The target is a DNA-packaging protein, or possibly one domain of it. The site of interest is mainly helical, with acidic, hydrophobic and basic side chains close together and loops alongside. The binder is a 114-residue nanobody, numbered sequentially rather than by an antibody scheme.

Target sequence: MITAEQLRKKMRISHAHMDDDITDNMDVARLDMGRVGIDPDRDDALTDKAVELYCKAQFDYLGKGEQFLQHYERLRDAMSMAGEYKCAGK

Starting nanobody: QVQLVESGGGLVQAGGSLRLSCAASGSIFSKNAMGWYRQAPGKQRELVAAITSLGTTVYADSVKGRFTLSRDNAKNTVYLQMNSLKPEDTAVYYCNVKPTRGYWGQGTQVTVSS

Predicted complex (target, then binder):
Amino acid sequence: MITAEQLRKKMRISHAHMDDDITDNMDVARLDMGRVGIDPDRDDALTDKAVELYCKAQFDYLGKGEQFLQHYERLRDAMSMAGEYKCAGK
Amino acid sequence: QVQLVESGGGLVQAGGSLRLSCAASGSIFSKNAMGWYRQAPGKQRELVAAITSLGTTVYADSVKGRFTLSRDNAKNTVYLQMNSLKPEDTAVYYCNVKPTRGYWGQGTQVTVSS
Repeated sequence: MITAEQLRKKMRISHAHMDDDITDNMDVARLDMGRVGIDPDRDDALTDKAVELYCKAQFDYLGKGEQFLQHYERLRDAMSMAGEYKCAGK
Repeated sequence: QVQLVESGGGLVQAGGSLRLSCAASGSIFSKNAMGWYRQAPGKQRELVAAITSLGTTVYADSVKGRFTLSRDNAKNTVYLQMNSLKPEDTAVYYCNVKPTRGYWGQGTQVTVSS
């Protein structure tokens, strides 16, 4: 699973002052995936990428927040249609 | 193990209201998203509503506009106000922290009669 520290580095934030906001947005991304039936506990590269895209959108990374949000939404929706990403019988 | 206490379930007629409560320890409450999940017989457990430590809310589409989640930081408690209840809302409701924890208690039964 991607961590707040790893995501902070991917967004080129050199200090930990934003880590609460980063963690909050990581939680929102996983909850939003859960809302559409994706297993938020899935530990794989696509789920980690979705979390990264959502956070880059919210922090307007490189001034491209809208593009990252559209990317997040497309990836989330594709995962929600794939049986391997759904919450298995919980 | 996280200490969570659910309460407020019961039997209610369609169109009625219930208020669920979930109390947690202060350290867990202050650092974690908290939320309500539900499971009807033969169905998968689903997210109902969640609120992050900073107060951001996420609602299932099926309850949006009818259910309101709030947190009281002084009491380390989240409240789920359920209005305009439908028979489809009948389920065991569970309070939990973060979807990834897997800590599930007995929950509280909500039964909505037609």

Every structure and binding effect here is a computer prediction, not a measurement. At the start, the nanobody's CDR2 loop lies against the target's D24, V28, L31 and R35. In the nanobody's framework, L47 rests on target R35, D61 forms a salt bridge with it, and R45 touches target K90.

## Mutant 1: A50S

A50, in the nanobody's CDR2, rests against the target's L31. Looking at A50S, the predicted binding verdict is strongly unfavorable. The mutant has no reliable docked position. Serine adds only a hydroxyl, but a polar group pressed against leucine probably gives up water without finding a hydrogen-bond partner.

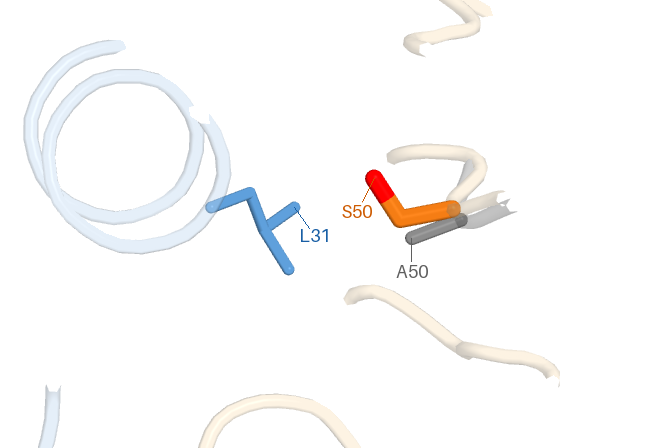
A50S overlaid on the earlier design's pose near L31, with the old side chain in gray, the new in orange and the target in blue. In every panel, a dashed line is a polar contact in that particular model; the description keeps to bonds found in a majority of the models.

## Mutant 2: T56Y

T56 in CDR2 hydrogen-bonds to the target's D24 and lies against its V28. Once T56Y is made, the predicted interaction with the target is severely undermined. No dependable complex emerges. A tyrosine ring may be too large here, and its hydroxyl sits much farther from the backbone than threonine's.

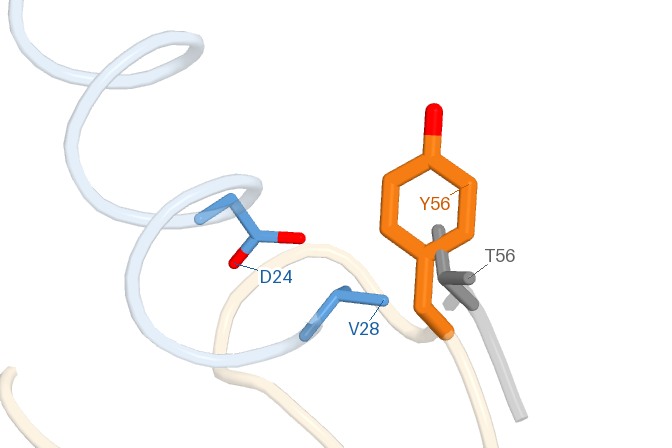
T56Y with target residues D24 and V28.

## Mutant 3: A50E and T52N

Both substitutions fall in CDR2, where A50 touches the target's L31 and T52 nestles against its D24 with a hydrogen bond. Binding-wise, the A50E/T52N mutant is predicted to be badly impaired. Its placement becomes uncertain. Glutamate plausibly suits neither the leucine nor the surrounding aspartates, and asparagine changes the hydrogen-bond geometry, but their effects cannot be separated.

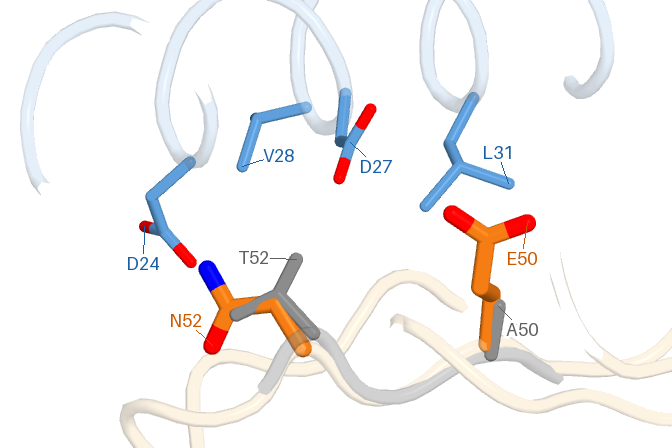
A50E and T52N overlaid on the earlier pose, with target D24, D27, V28 and L31.

## Mutant 4: L54F

L54 in CDR2 leans on the target's D24. For L54F, the computed verdict is heavily unfavorable. The nanobody no longer settles convincingly on the target. Both residues are hydrophobic, so shape is the likelier problem: a rigid, flat ring may not fit where a branched leucine does.

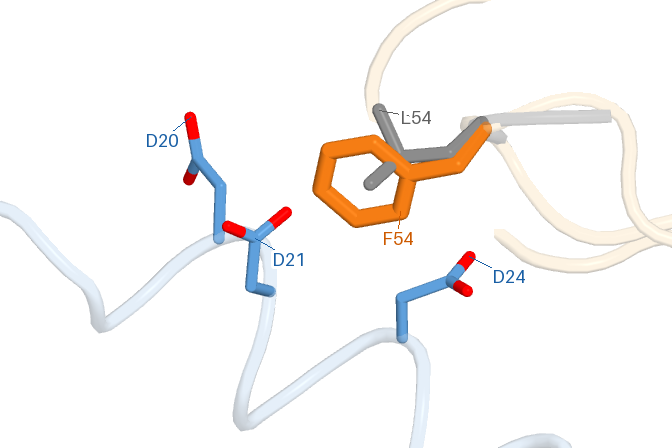
L54F overlaid on the earlier pose, with target D20, D21 and D24.

## Mutant 5: T56I

This substitution returns to the CDR2 threonine that bonds to target D24 and touches V28. With T56I in place, the modelled interaction is weakened. The loss is milder than with tyrosine, though the binding geometry is again unresolved. Isoleucine keeps threonine's branching but is larger and lacks the hydroxyl, and either difference could matter.

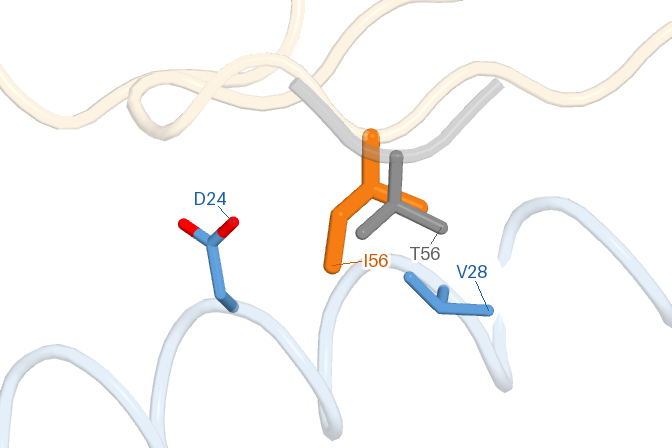
T56I with target D24 and V28.

## Mutant 6: T52G

T52G removes the CDR2 side chain that sits against the target's D24, where T52 makes a hydrogen bond. In predicted binding, this mutant is greatly impaired. No trustworthy arrangement of the two proteins remains. Glycine offers neither a hydroxyl nor packing surface, and it may also loosen the loop.

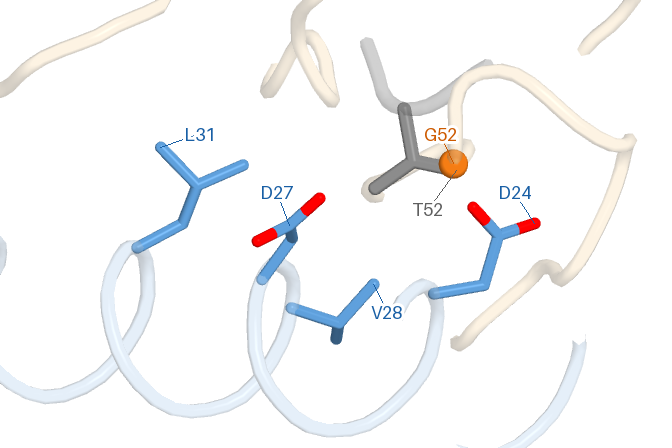
T52G with target D24, D27, V28 and L31.

## Mutant 7: S53K

S53 in CDR2 only grazes the target's D24. Looking at S53K, the predicted verdict is favorable. K53 forms a salt bridge with D24 and a hydrogen bond to target T23, while R101 in the nanobody's CDR3 gains a salt bridge with target D41. A long, positive side chain likely suits this acidic stretch better than a short serine. S53K is carried forward in the best design so far.

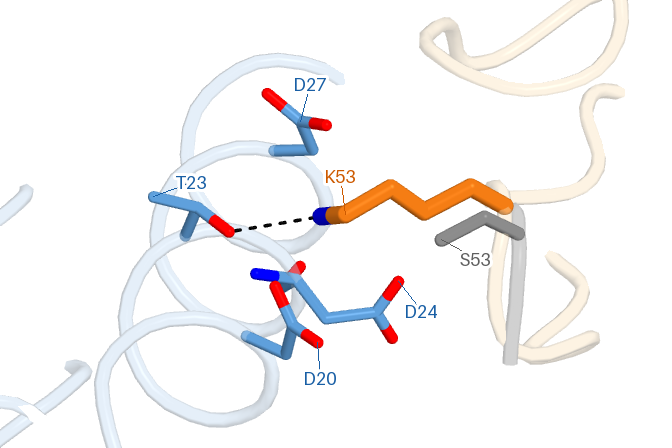
S53K with target D20, T23, D24 and D27.

## Mutant 8: L54P

In the best design so far, CDR2's L54 both leans on target D24 and hydrogen-bonds to it through the backbone. Once L54P is made, the computed interaction is sharply undermined. The mutant cannot be placed with confidence. Proline has no backbone NH to donate and restricts the loop's shape, so it probably disrupts both the bond and the fit.

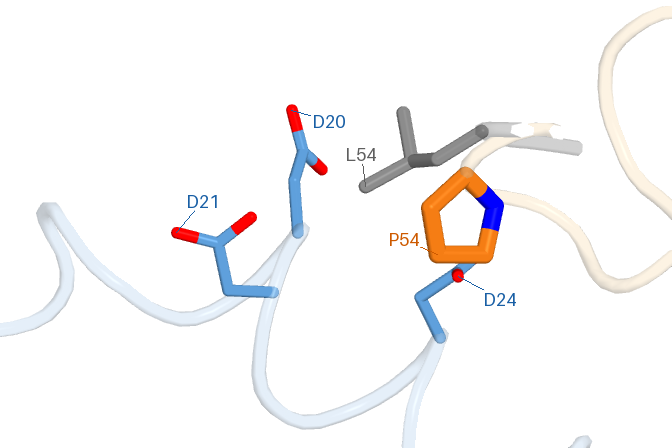
L54P overlaid on the earlier pose, with target D20, D21 and D24.

## Mutant 9: K98R

K98, in CDR3, forms a salt bridge with the target's D27. Binding-wise, the K98R mutant is predicted to be improved. R98 pairs with target D41 as well as D27, and lies against L31 and R30, despite sharing R30's charge. Elsewhere in the nanobody, A33 meets D27, P99 touches D41 and the T100 backbone hydrogen-bonds to D41, while R101 lets go of it.

Arginine's broad guanidinium group can engage neighboring carboxylates together, which probably lets it link the target's helix and loop. K98R is kept.

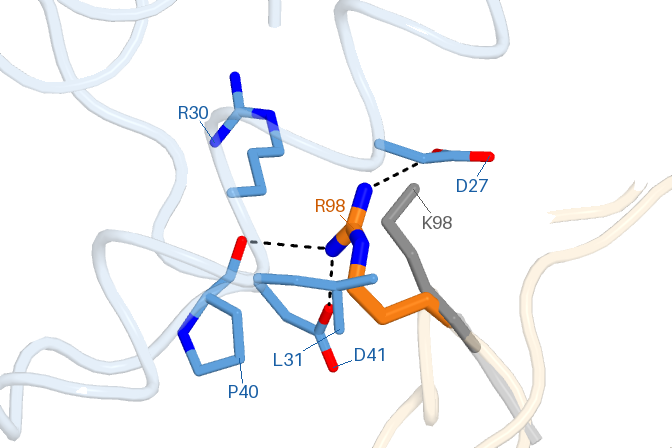
K98R with target D27, R30, L31, P40 and D41.

## Mutant 10: T52I

T52 in CDR2 still touches and hydrogen-bonds to the target's D24. The predicted verdict on T52I is strongly unfavorable. No convincing complex forms. Isoleucine is branched like threonine but cannot hydrogen-bond through its side chain. Together with the glycine result, this suggests that the position needs a hydroxyl on a compact frame.

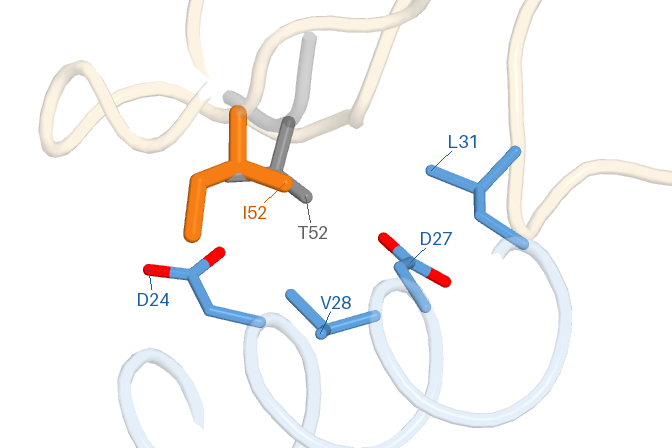
T52I with target D24, D27, V28 and L31.

## Mutant 11: T57I

T57 belongs to CDR2 but makes no lasting contact with the target. With T57I, the modelled interaction is strengthened. I57 also stays clear of the target, although framework L47 now reaches target L31. The contacts do not really explain the gain, which may come indirectly from steadying the nanobody's strand. T57I joins the best design so far.

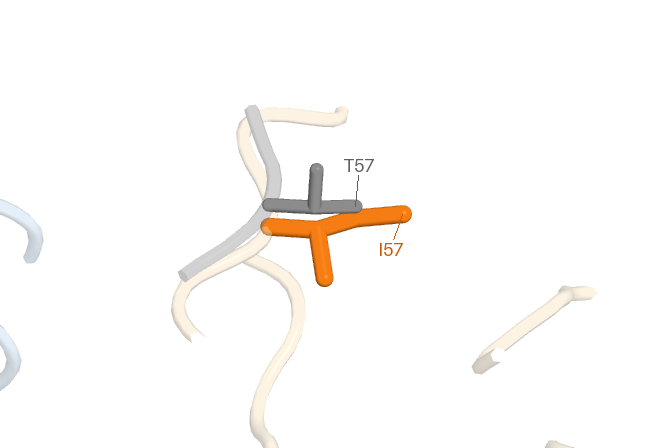
T57I, with no target residue near enough to draw.

## Mutant 12: A33G and P99R

A33 in CDR1 rests on the target's D27, and P99 in CDR3 rests on its D41. As for binding, the A33G/P99R mutant is predicted to be improved. G33 has no stable contact, and R99 only brushes D27 and D41. The nanobody's D61 gains a backbone-to-backbone hydrogen bond with target R35, while its V58 leaves R35 and its R98 moves away from target R30.

A small shift that eases repulsion between R98 and R30 could explain the gain, as could extra positive charge near the aspartates. Neither substitution can be credited alone, and both are carried forward.

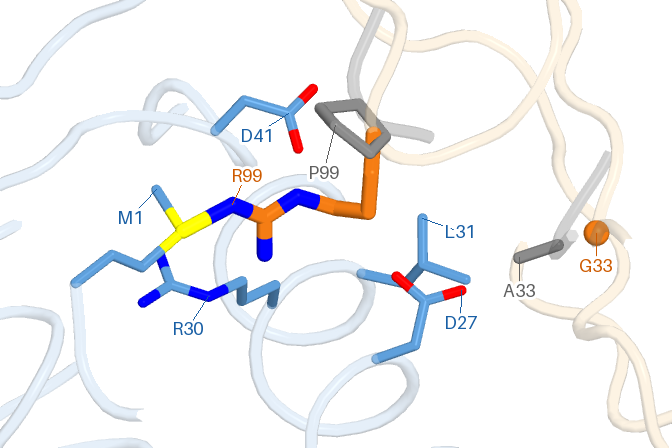
A33G and P99R with target M1, D27, R30, L31 and D41.

## Mutant 13: T52R and L54R

In CDR2, T52 now touches target D27 as well as bonding to D24, and L54 keeps its packing and backbone bond with D24. Looking at T52R with L54R, the computed verdict is very unfavorable. The docking becomes unreliable. Either substitution could be responsible, but opposite charge is evidently not enough, perhaps because these closely fitted positions lack room for arginine.

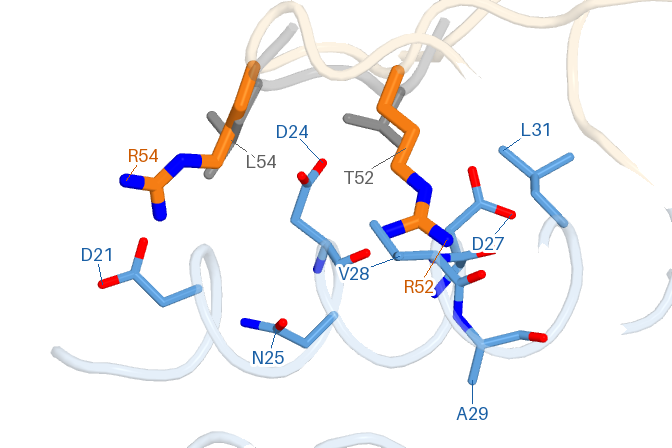
T52R and L54R overlaid on the earlier pose, with target residues including D21, D24, D27 and V28.

## Mutant 14: T52I and R98E

CDR2's T52 holds target D24 and touches D27, while CDR3's R98 pairs with D27 and D41 and lies against L31. Once T52I and R98E are made, the predicted interaction is drastically undermined. No credible binding position survives. Glutamate should repel the aspartates that arginine attracts, but T52I was already very damaging alone, so the cost of the charge reversal is unknown.

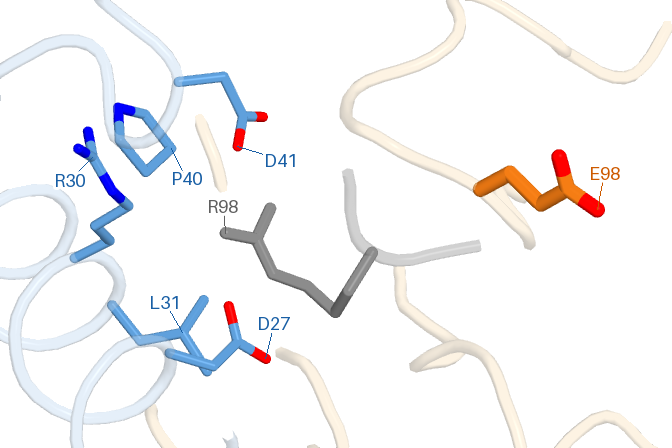
R98E overlaid on the earlier pose, with target D27, R30, L31, P40 and D41.

## Mutant 15: Y59W

Y59, in CDR2, has only a glancing contact with the target's R35. Binding-wise, the Y59W mutant is predicted to be much impaired. W59 touches R35 just as lightly, but the nanobody's D61 loses its packing and backbone hydrogen bond with that residue. The larger ring may displace the segment carrying D61, so even a peripheral residue can matter through its neighbors.

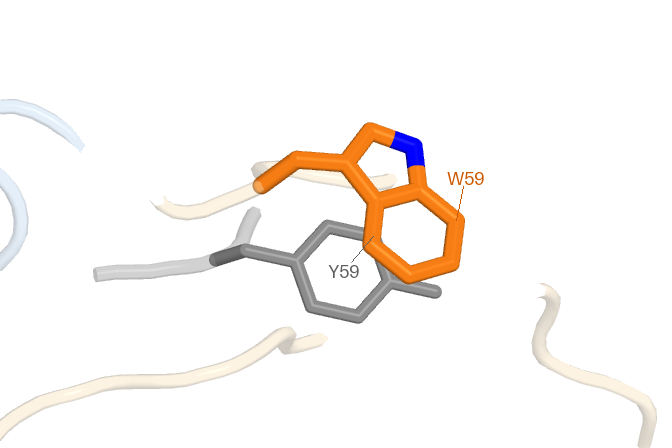
Y59W, with no target residue close enough to show.

## Mutant 16: V58I

V58 in CDR2 sits against the target's L31. For V58I, the predicted verdict is neutral. I58 keeps L31 and also reaches target V28. The hydrophobic patch seems to accommodate an extra methyl group without rewarding it, so the best design so far retains valine.

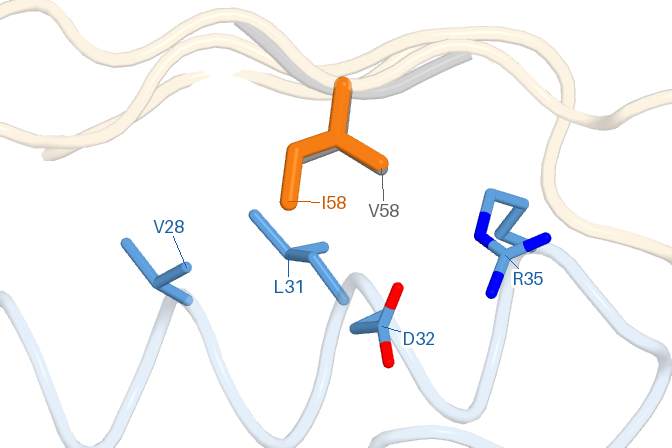
V58I with target V28, L31, D32 and R35.

## Mutant 17: T56G

At this stage, CDR2's T56 rests on target V28 without its earlier hydrogen bond to D24. With T56G, the modelled interaction is weakened. G56 loses V28 and only skims D24. Since tyrosine and isoleucine also do worse, the position seems to want a side chain of about threonine's size, enough to reach V28 without crowding.

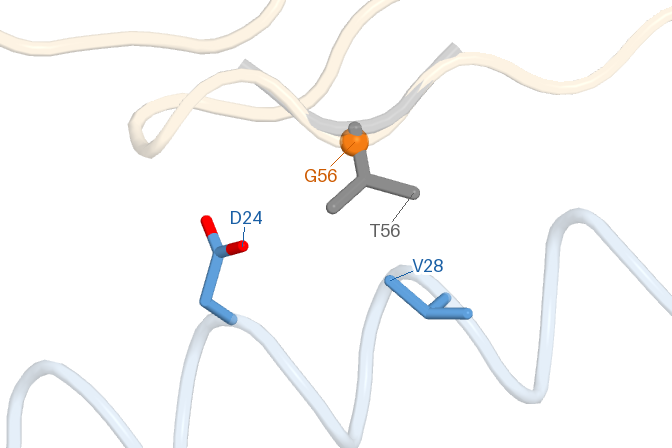
T56G with target D24 and V28.

## Mutant 18: V58R

V58R replaces the CDR2 valine that contacts target L31. In predicted binding, the mutant is severely impaired. It finds no well-defined place on the target. Unlike the tolerated isoleucine, arginine brings a long, charged side chain to a hydrophobic contact, and it may also be repelled by the target's nearby R35.

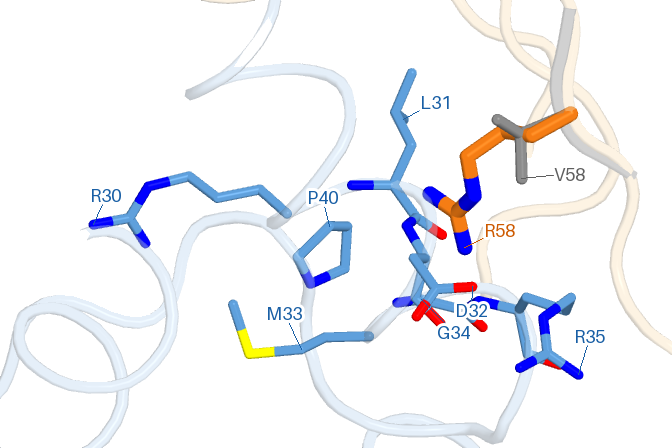
V58R overlaid on the earlier pose, with target residues including R30, L31, D32 and R35.

## What the predictions favor

The best design overall is mutant 12, which carries A33G, S53K, T57I, K98R and P99R. It is predicted to bind far better than the starting nanobody, with a confidently modelled interface.

Final sequence: QVQLVESGGGLVQAGGSLRLSCAASGSIFSKNGMGWYRQAPGKQRELVAAITKLGTIVYADSVKGRFTLSRDNAKNTVYLQMNSLKPEDTAVYYCNVRRTRGYWGQGTQVTVSS

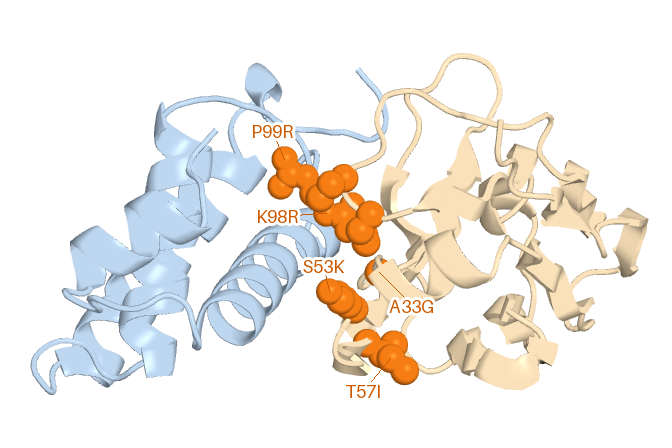
The final complex, with the target in pale blue, the nanobody in pale orange and side chains that differ from the start as orange spheres.

Against the target's aspartates, the predictions favor well-placed hydrogen bonds and positive charge where there is room. Target D24 is held by the nanobody's T52 and the backbones of K53 and L54, with threonine and leucine preferred over every replacement tried. Lysine is favored at 53, although its salt bridge is absent from the final model. At 98, arginine spans target D27 and D41.

Against the target's L31 and V28, the predictions favor modest, uncharged side chains on the nanobody: alanine at 50, threonine at 56, and valine or isoleucine at 58, supported by L47. At the edges, the nanobody's D61 supplies an acidic partner and a backbone bond for target R35, and its Q44 touches target C87. Isoleucine at 57 and the G33/R99 pair are also favored, apparently for less direct reasons.

The changes to avoid, by these predictions, are polar or charged groups facing L31, loss of the hydroxyl at 52, proline or phenylalanine at 54, a larger or missing side chain at 56, and tryptophan at 59. Positive charge appears to help on this acidic surface only where it leaves the close fit of CDR2 intact.